Target, 2,3,4,5-tetrahydropyridine-2,6-dicarboxylate N-acetyltransferase from Clostridia: MDYKSVKISEDAKIARQSVVIGDVTIGRDSCVLHYAVIRGDDAPIVIGEESNVQENCTIHVSRNMPVHIGNNVTVGHNAVLHGCMIGDRTLIGMGAVVLDGARIGKDCIIGAGSLVTKNTVIPDGSLVMGSPAKIKRNLTWEEKLGNLENSKEYVSVSAEMQKQGVL

Starting minibinder, 83 residues: GRRISDLYDDRFRNDPRANIVRAEGGYNPDTDSVTGIFFDRRDRAFIVRVSDDTVSADPMPPAARREAVRLARRFLREQQRRR

In silico complex, binder last:
């Protein structure tokens, strides 16, 4: 395992205080904020475009359990993602935990502090919360828009942080 | 109210030269405006808002922006005529 094998788009914004090691791919305009740790050693980690991994997040894998994070995904402060799949435009609430084999669709909200247990399948467009997490309802159109707005805001905010030299 | 997707022309959607291939959103009567999420062939998502006097759009390729704005404006005019 080569811990320096990262593939980070030159348009991505990575905080110096974060740790990104192993087989990790990060797409255009995505950001990894302060004190996040992303370690792709037992399987690959792929993060798409315009996604944000916020402060203090941990992203890790198990053997044969990779992490895939789509485009325009928000991974809220202090979230833990382990061996899971996250569809485009999904928001992972702060402090949520998503475990091995979970597959979360597009346009979802995982409520703050929720525990998505192993091998759980969350359909597109779901609002999910609790420990263990349960599907509560479908998102409204306004909630889908809000998720996308949040990811676009982080593209702008992280670009400004880089401009000011605080990444 | 009606959604932008209700006005999406199948010829436009199926045109291999079209840059916008899917749209979601609708008319807000409180602000007399249309907000939509527009998707290109690469499934990239862009927010576009239009009113009589303003256009607000995410950074996007000029051709895709023109298509999205045109669709949003057409929908806005149709909703205004129903008032």
């Amino acid at each position: 395992m080569d811990y320096k094998s990262v593939k980070i788009s030159e348009d991505a914004k990575i905080a110096r205080q974060s740790v990104v090691i192993g087989d990790v791919t990060i797409g255009r305009d995505s950001c990894v904020l302060h004190y996040a740790v992303i370690r792709g050693d037992d399987a690959p980690i792929v993060i798409g475009e315009e996604s944000n991994v916020q402060e203090n997040c941990t992203i890790h894998v198990s053997r044969n359990m990779p992490v895939h994070i789509g485009n325009n995904v928000t991974v809220g402060h202090n979230a833990v993602l382990h061996g899971c799949m996250i569809g485009d435009r999904t928001l992972i609430g702060m402090g949520a935990v998503v475990l091995d084999g979970a597959r979360i669709g597009k346009d979802c909200i995982i409520g703050a502090g929720s525990l998505v247990t192993k091998n759980t399948v969350i359909p597109d467009g779901s609002l999910v919360m609790g420990s263990p997490a349960k599907i509560k309802r479908n998102l409204t159109w306004e909630e889908k828009l809000g998720n996308l707005e949040n990811s676009k805001e982080y593209v702008s905010v992280s670009a400004e942080m880089q401009k000011q030299g605080v990444l | 109210g009606r959604r932008i997707s209700d006005l999406y022309d199948d010829r436009f959607r199926n045109d291999p030269r079209a840059n916008i291939v899917r749209a979601e959103g609708g008319y807000n009567p409180d602000t007399d405006s249309v907000t939509g999420i527009f998707f290109d062939r690469r499934d990239r998502a862009f927010i576009v808002r239009v009113s009589d006097d303003t256009v607000s759009a995410d950074p996007m390729p000029p051709a895709a922006r023109r298509e999205a704005v045109r669709l949003a404006r057409r929908f806005l005019r149709e909703q205004q005529r129903r008032r």

The site on the target combines a helical surface, running from Trp141 to Lys152, with loop residues Asp88, Arg89 and Lys106. The binder meets it mainly through three strands, placing Thr35, Ile37, Ala45 and Ile47 against target Leu145 and Leu148, with charged residues around them.

All complexes described here are computer models, and every binding outcome is predicted from them rather than measured. Each variant is compared with the reference, the best design up to that point, which is initially the starting sequence.

## Variant 1

E24F+G26H+F39M is predicted to weaken binding greatly. In the reference, Glu24 and Gly26 of strand 1 lie by target Trp141, and Phe39 of strand 2 rests on target Arg89. The variant cannot be placed reliably, so crowding by the new rings near the tryptophan is only a possibility.

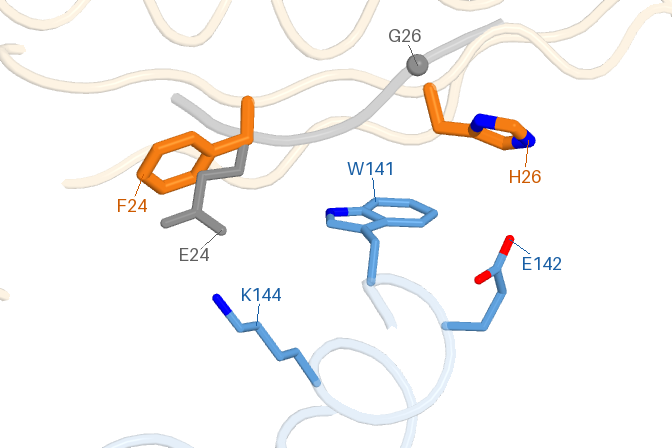
E24F and G26H overlaid on the reference pose near target Trp141, Glu142 and Lys144, with old side chains gray, new ones orange and target residues blue. Each close-up shows one of several predicted models, with close polar atoms joined by dashes; some don't hold up in repeat predictions, and the text doesn't count them.

## Variant 2

D6E+F39Y+R70A is predicted to strengthen binding. Tyr39 keeps the packing on target Arg89 and adds a hydroxyl, which may suit this polar edge; helix positions 6 and 70 make no lasting target contact.

Binder Glu24 gains a salt bridge to target Lys144, and binder Asp43 a backbone hydrogen bond with target Arg89. Ile37 trades target Leu148 for Lys144, while Arg42 loses its bridge to target Glu49. All three mutations are carried forward in the new reference.

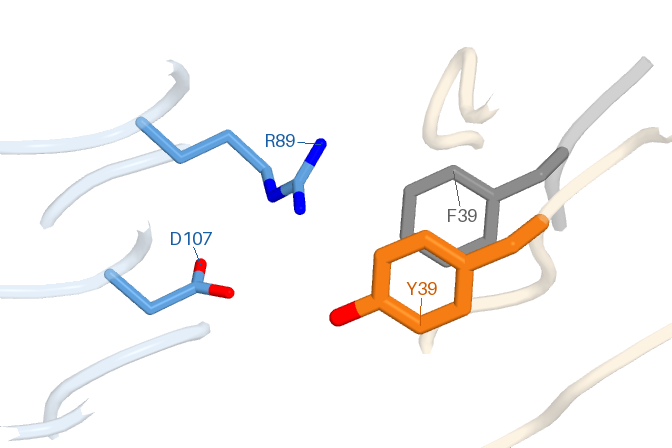
F39Y with target Arg89 and Asp107.

## Variant 3

With I4S+Y39F+S56E, predicted binding weakens. Phe39 still lies against target Arg89, but binder Asp43 loses its backbone hydrogen bond there, and Ile37 returns from target Lys144 to Leu148. Ser4 newly touches target Trp141, while Glu56 stays off the interface. The reversal supports tyrosine at 39, although it does not isolate that residue's effect.

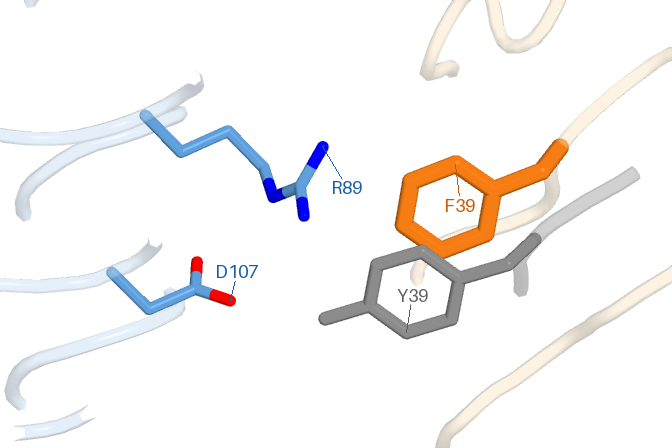
Y39F with target Arg89 and Asp107.

## Variant 4

A45L+R49V+D58N is expected to weaken binding sharply, and yields no dependable model of the complex. Valine and asparagine cannot reproduce the salt bridges from binder Arg49 to target Glu149 and from binder Asp58 to target Lys152. Leucine may also be too large where Ala45, on strand 3, meets target Leu148.

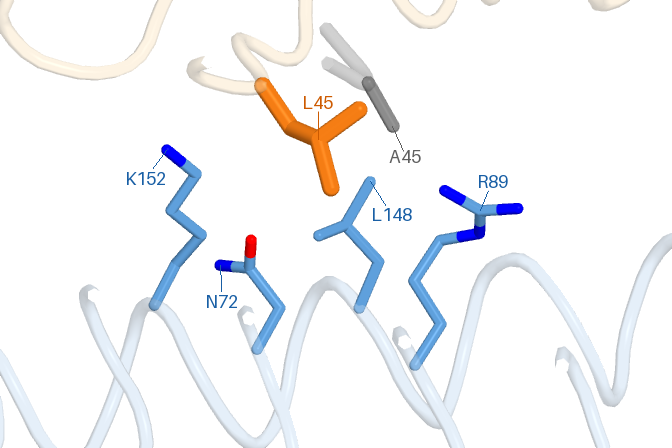
A45L with target Asn72, Arg89, Leu148 and Lys152.

## Variant 5

For E24W+G25A+R49I, the prediction is much weaker binding. Trp24 packs on target Trp141 but gives up the bridge to Lys144, and Ile49 no longer engages target Glu149. Ala25, like the glycine before it, only grazes target Trp141. The added hydrophobic contact, including some from binder Ile4, apparently cannot replace the charge pairs.

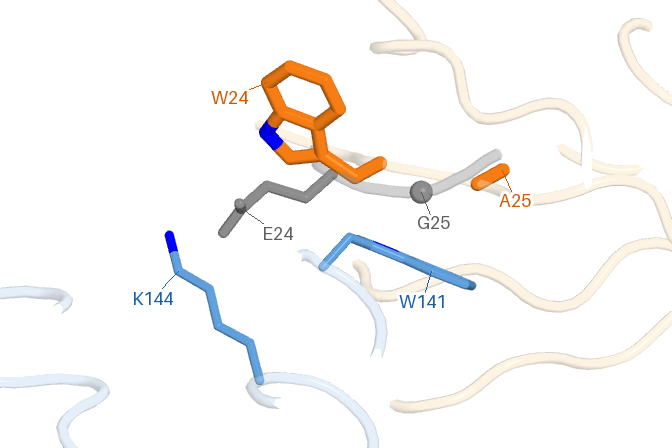
E24W and G25A with target Trp141 and Lys144.

## Variant 6

Y39I+I47E+D58E substantially weakens predicted binding. On strand 3, Ile47 covered target Leu145, Leu148 and Glu149; Glu47 packs only on Leu145 and brings a negative charge near Glu149, a plausible source of repulsion. Ile39 and Glu58 keep their partners, but the binder shifts and its Thr35 leaves target Leu145.

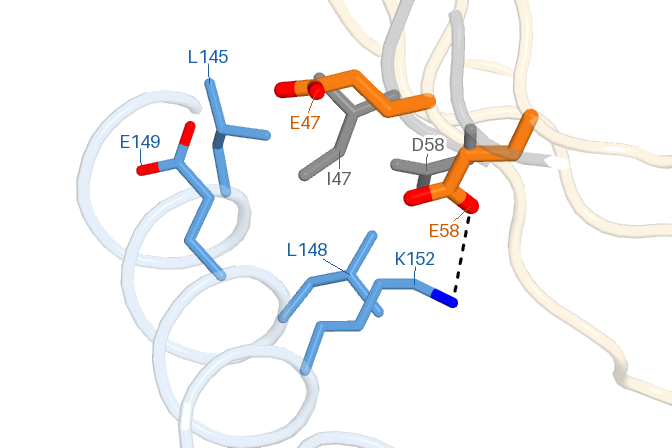
I47E and D58E with target Leu145, Leu148, Glu149 and Lys152.

## Variant 7

E24M+D43E+D58E is also predicted to weaken binding considerably. Neutral Met24 merely brushes target Lys144. Glu43 retains the bridge to target Lys106 but loses the bonds that aspartate made with Arg89, suggesting that length matters as well as charge. Glu58 still pairs with target Lys152, although the overall pose moves.

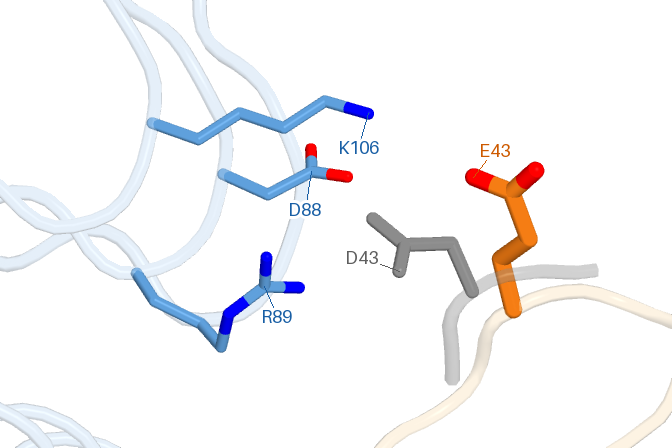
D43E with target Asp88, Arg89 and Lys106.

## Variant 8

After I37S+Y39Q+I47N, modelled binding is far weaker, with no settled binding arrangement. Polar side chains replace both isoleucines that covered target Leu145, as well as the ring against target Arg89. Removing so much nonpolar surface probably leaves the central leucines poorly buried.

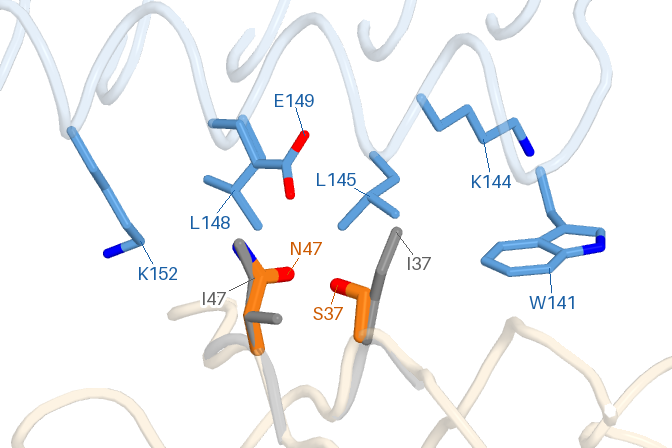
I47N and I37S overlaid on the reference pose, with target Trp141, Lys144, Leu145, Leu148, Glu149 and Lys152.

## Variant 9

G25F+D43Q+D58E is predicted to weaken binding. Uncharged Gln43 abandons target Arg89 and Lys106 and only skims Asn71. Phe25 adds little against target Trp141, and Glu58 preserves the pairing with target Lys152. The lost salt bridges seem the likeliest cause, even though binder Ile37 picks up target Trp141 and Leu148 in place of Lys144.

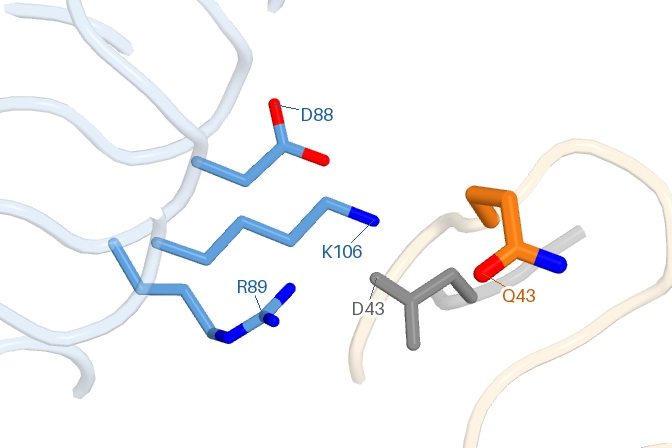
D43Q with target Asp88, Arg89 and Lys106.

## Variant 10

R22E+G26K+I37W gives a large predicted weakening of binding. Locally the changes look helpful: Glu22 removes a positive charge near target Arg89, Lys26 pairs with target Glu142, and Trp37 spreads across target Trp141, Lys144, Leu145 and Leu148. However, binder Glu24 loses its bridge to target Lys144, and binder Asp43 its bonds to target Arg89. The bulky indole may hold these partners apart.

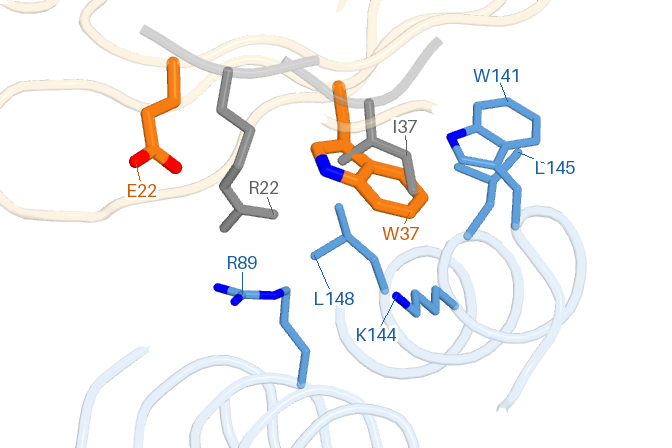
I37W and R22E with target Arg89, Trp141, Lys144, Leu145 and Leu148.

## Variant 11

Under R3T+S33T+I37L, predicted binding strengthens. Leu37 packs on target Lys144 and Leu145 as isoleucine did, and neither threonine makes a persistent target contact. Binder Gly25 gains a backbone hydrogen bond with target Trp141, while Ala45 eases off target Leu148 and Arg22 nears the like-charged target Lys144.

Leucine's different branching may seat the sheet better, but its contribution cannot be separated from those of the threonines. This variant becomes the reference, keeping all three mutations.

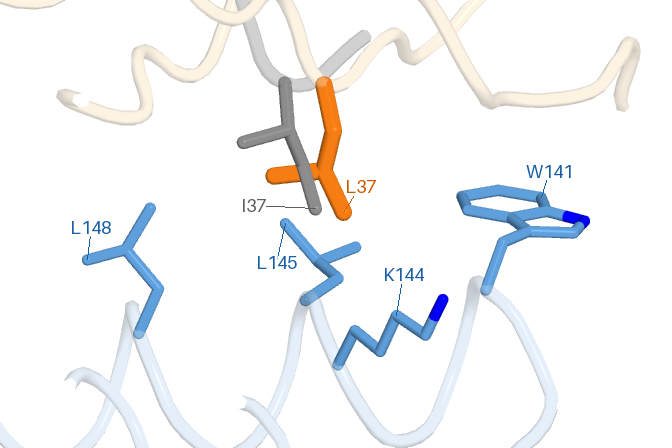
I37L with target Trp141, Lys144, Leu145 and Leu148.

## Variant 12

T35W+F46L+R49M is computed to weaken binding severely, leaving the binder's position uncertain. Thr35 fitted against target Trp141 and Leu145, where tryptophan may lack room, and Met49 has no charge to pair with target Glu149. Binder Phe46 had only marginal contact with target Leu148.

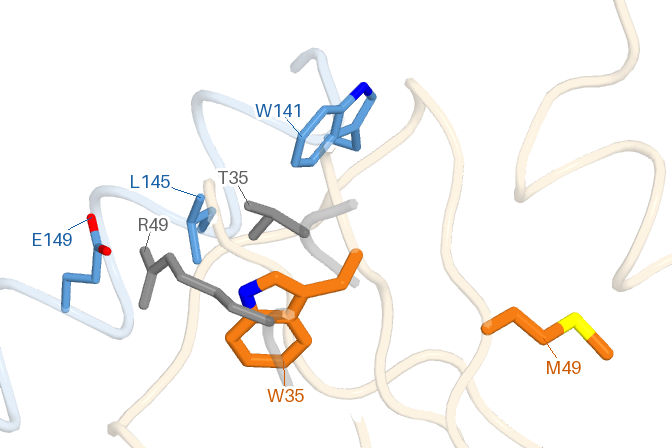
T35W and R49M overlaid on the reference pose, with target Trp141, Leu145 and Glu149.

## Variant 13

With L37I+A45Y+D58S, binding is predicted to weaken markedly. Tyr45 reaches target Asn72, Leu148 and Lys152, but Ser58 lets go of that lysine, and Ile37 moves from target Lys144 toward Leu148. Binder Glu24, Thr35 and Ile47 lose packing on target Trp141, Leu145 and Leu148, respectively. The tyrosine may prop the sheet away from the helix, a cost that a new bridge from binder Arg22 to target Asp107 does not appear to offset.

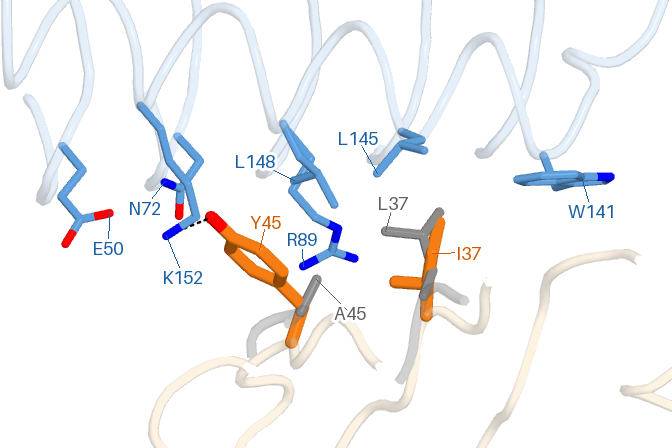
L37I and A45Y with target Glu50, Asn72, Arg89, Trp141, Leu145, Leu148 and Lys152.

## Variant 14

D43E+F46L+I47W strongly weakens modelled binding. Glu43 makes only glancing contact with target Arg89 and Lys106, again falling short of aspartate. Despite its size, Trp47 keeps target Leu145 but loses Leu148, and Leu46 has no regular partner. Binder Thr35 and Asp58 also lose packing, which points to a poorer fit along the helix.

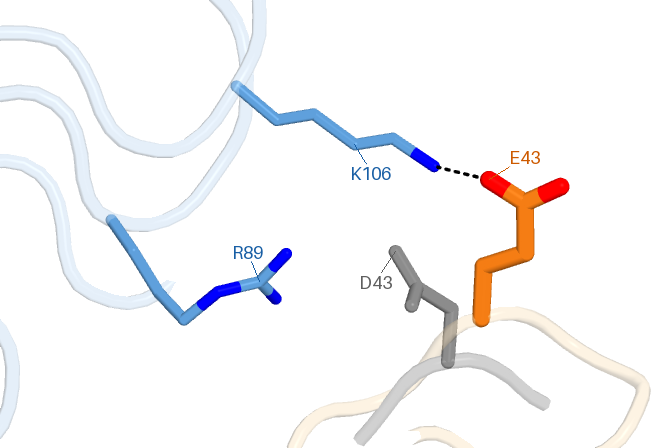
D43E with target Arg89 and Lys106.

## Variant 15

The prediction for E24K+L37F+D58E is a major weakening of binding, and no reliable pose emerges. Lys24 puts a positive charge where glutamate paired with target Lys144, so repulsion is likely. Phe37 may crowd the neighboring surface, whereas Glu58 kept the contact with target Lys152 in earlier models.

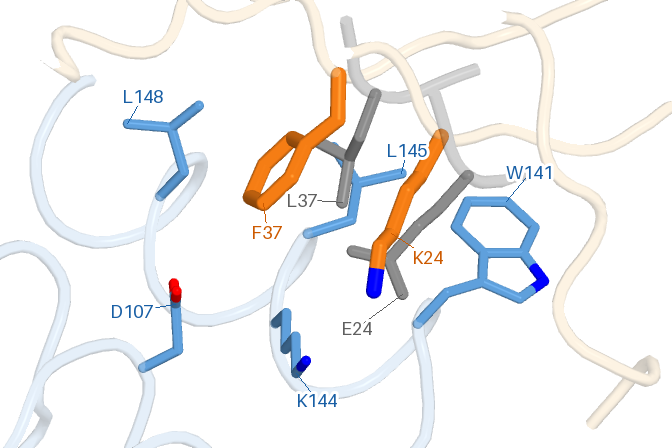
L37F and E24K overlaid on the reference pose, with target Asp107, Trp141, Lys144, Leu145 and Leu148.

## Variant 16

E24A+L37F+Y39H is likewise predicted to weaken binding greatly, again without a well-defined complex. Ala24 introduces no repulsion but still forfeits the bridge to target Lys144. Phe37 recurs, and His39 offers target Arg89 a smaller ring. Any of these changes could contribute.

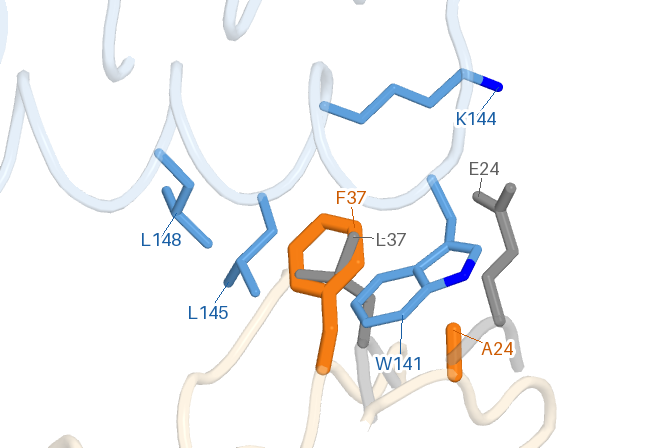
L37F and E24A overlaid on the reference pose, with target Trp141, Lys144, Leu145 and Leu148.

## Final design and target preferences

The best design is variant 11, carrying R3T+D6E+S33T+I37L+F39Y+R70A. Its interface is modelled with confidence, and it is predicted to bind more strongly than the starting design.

Final sequence: GRTISELYDDRFRNDPRANIVRAEGGYNPDTDTVTGLFYDRRDRAFIVRVSDDTVSADPMPPAARREAVALARRFLREQQRRR

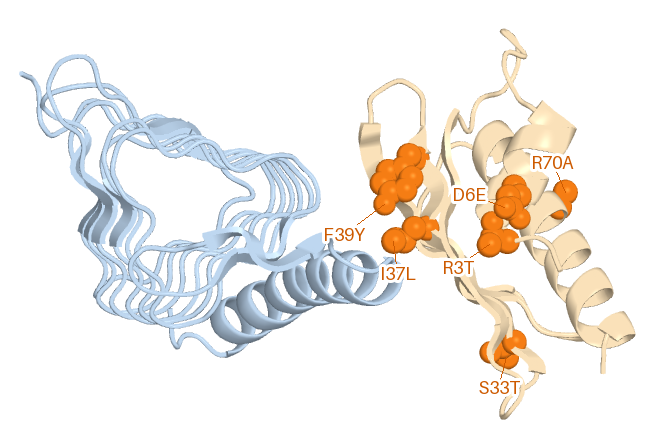
The whole final complex, with the target pale blue, the binder pale orange and side chains that differ from the start as orange spheres.

Because mutations always came in groups, preferences at single positions are inferences. The predictions favor a compact center of binder Thr35, Leu37 and Ile47 over target Leu145 and its neighbors, with a small residue at 45. They also favor binder Tyr39 against target Arg89, and Gly25, whose backbone bonds with target Trp141.

Around that center, the models prefer complementary charges: binder Glu24 for target Lys144, the short Asp43 for target Arg89 and Lys106, Arg49 for target Glu149, and Asp58 for target Lys152. Glutamate can make the last pairing, but appears only in variants with weaker predicted binding.

The predictions argue against aromatic bulk at binder positions 35, 37, 45 and 47, polar replacements at 37 and 47, and exchanging the peripheral salt bridges for extra hydrophobic contact.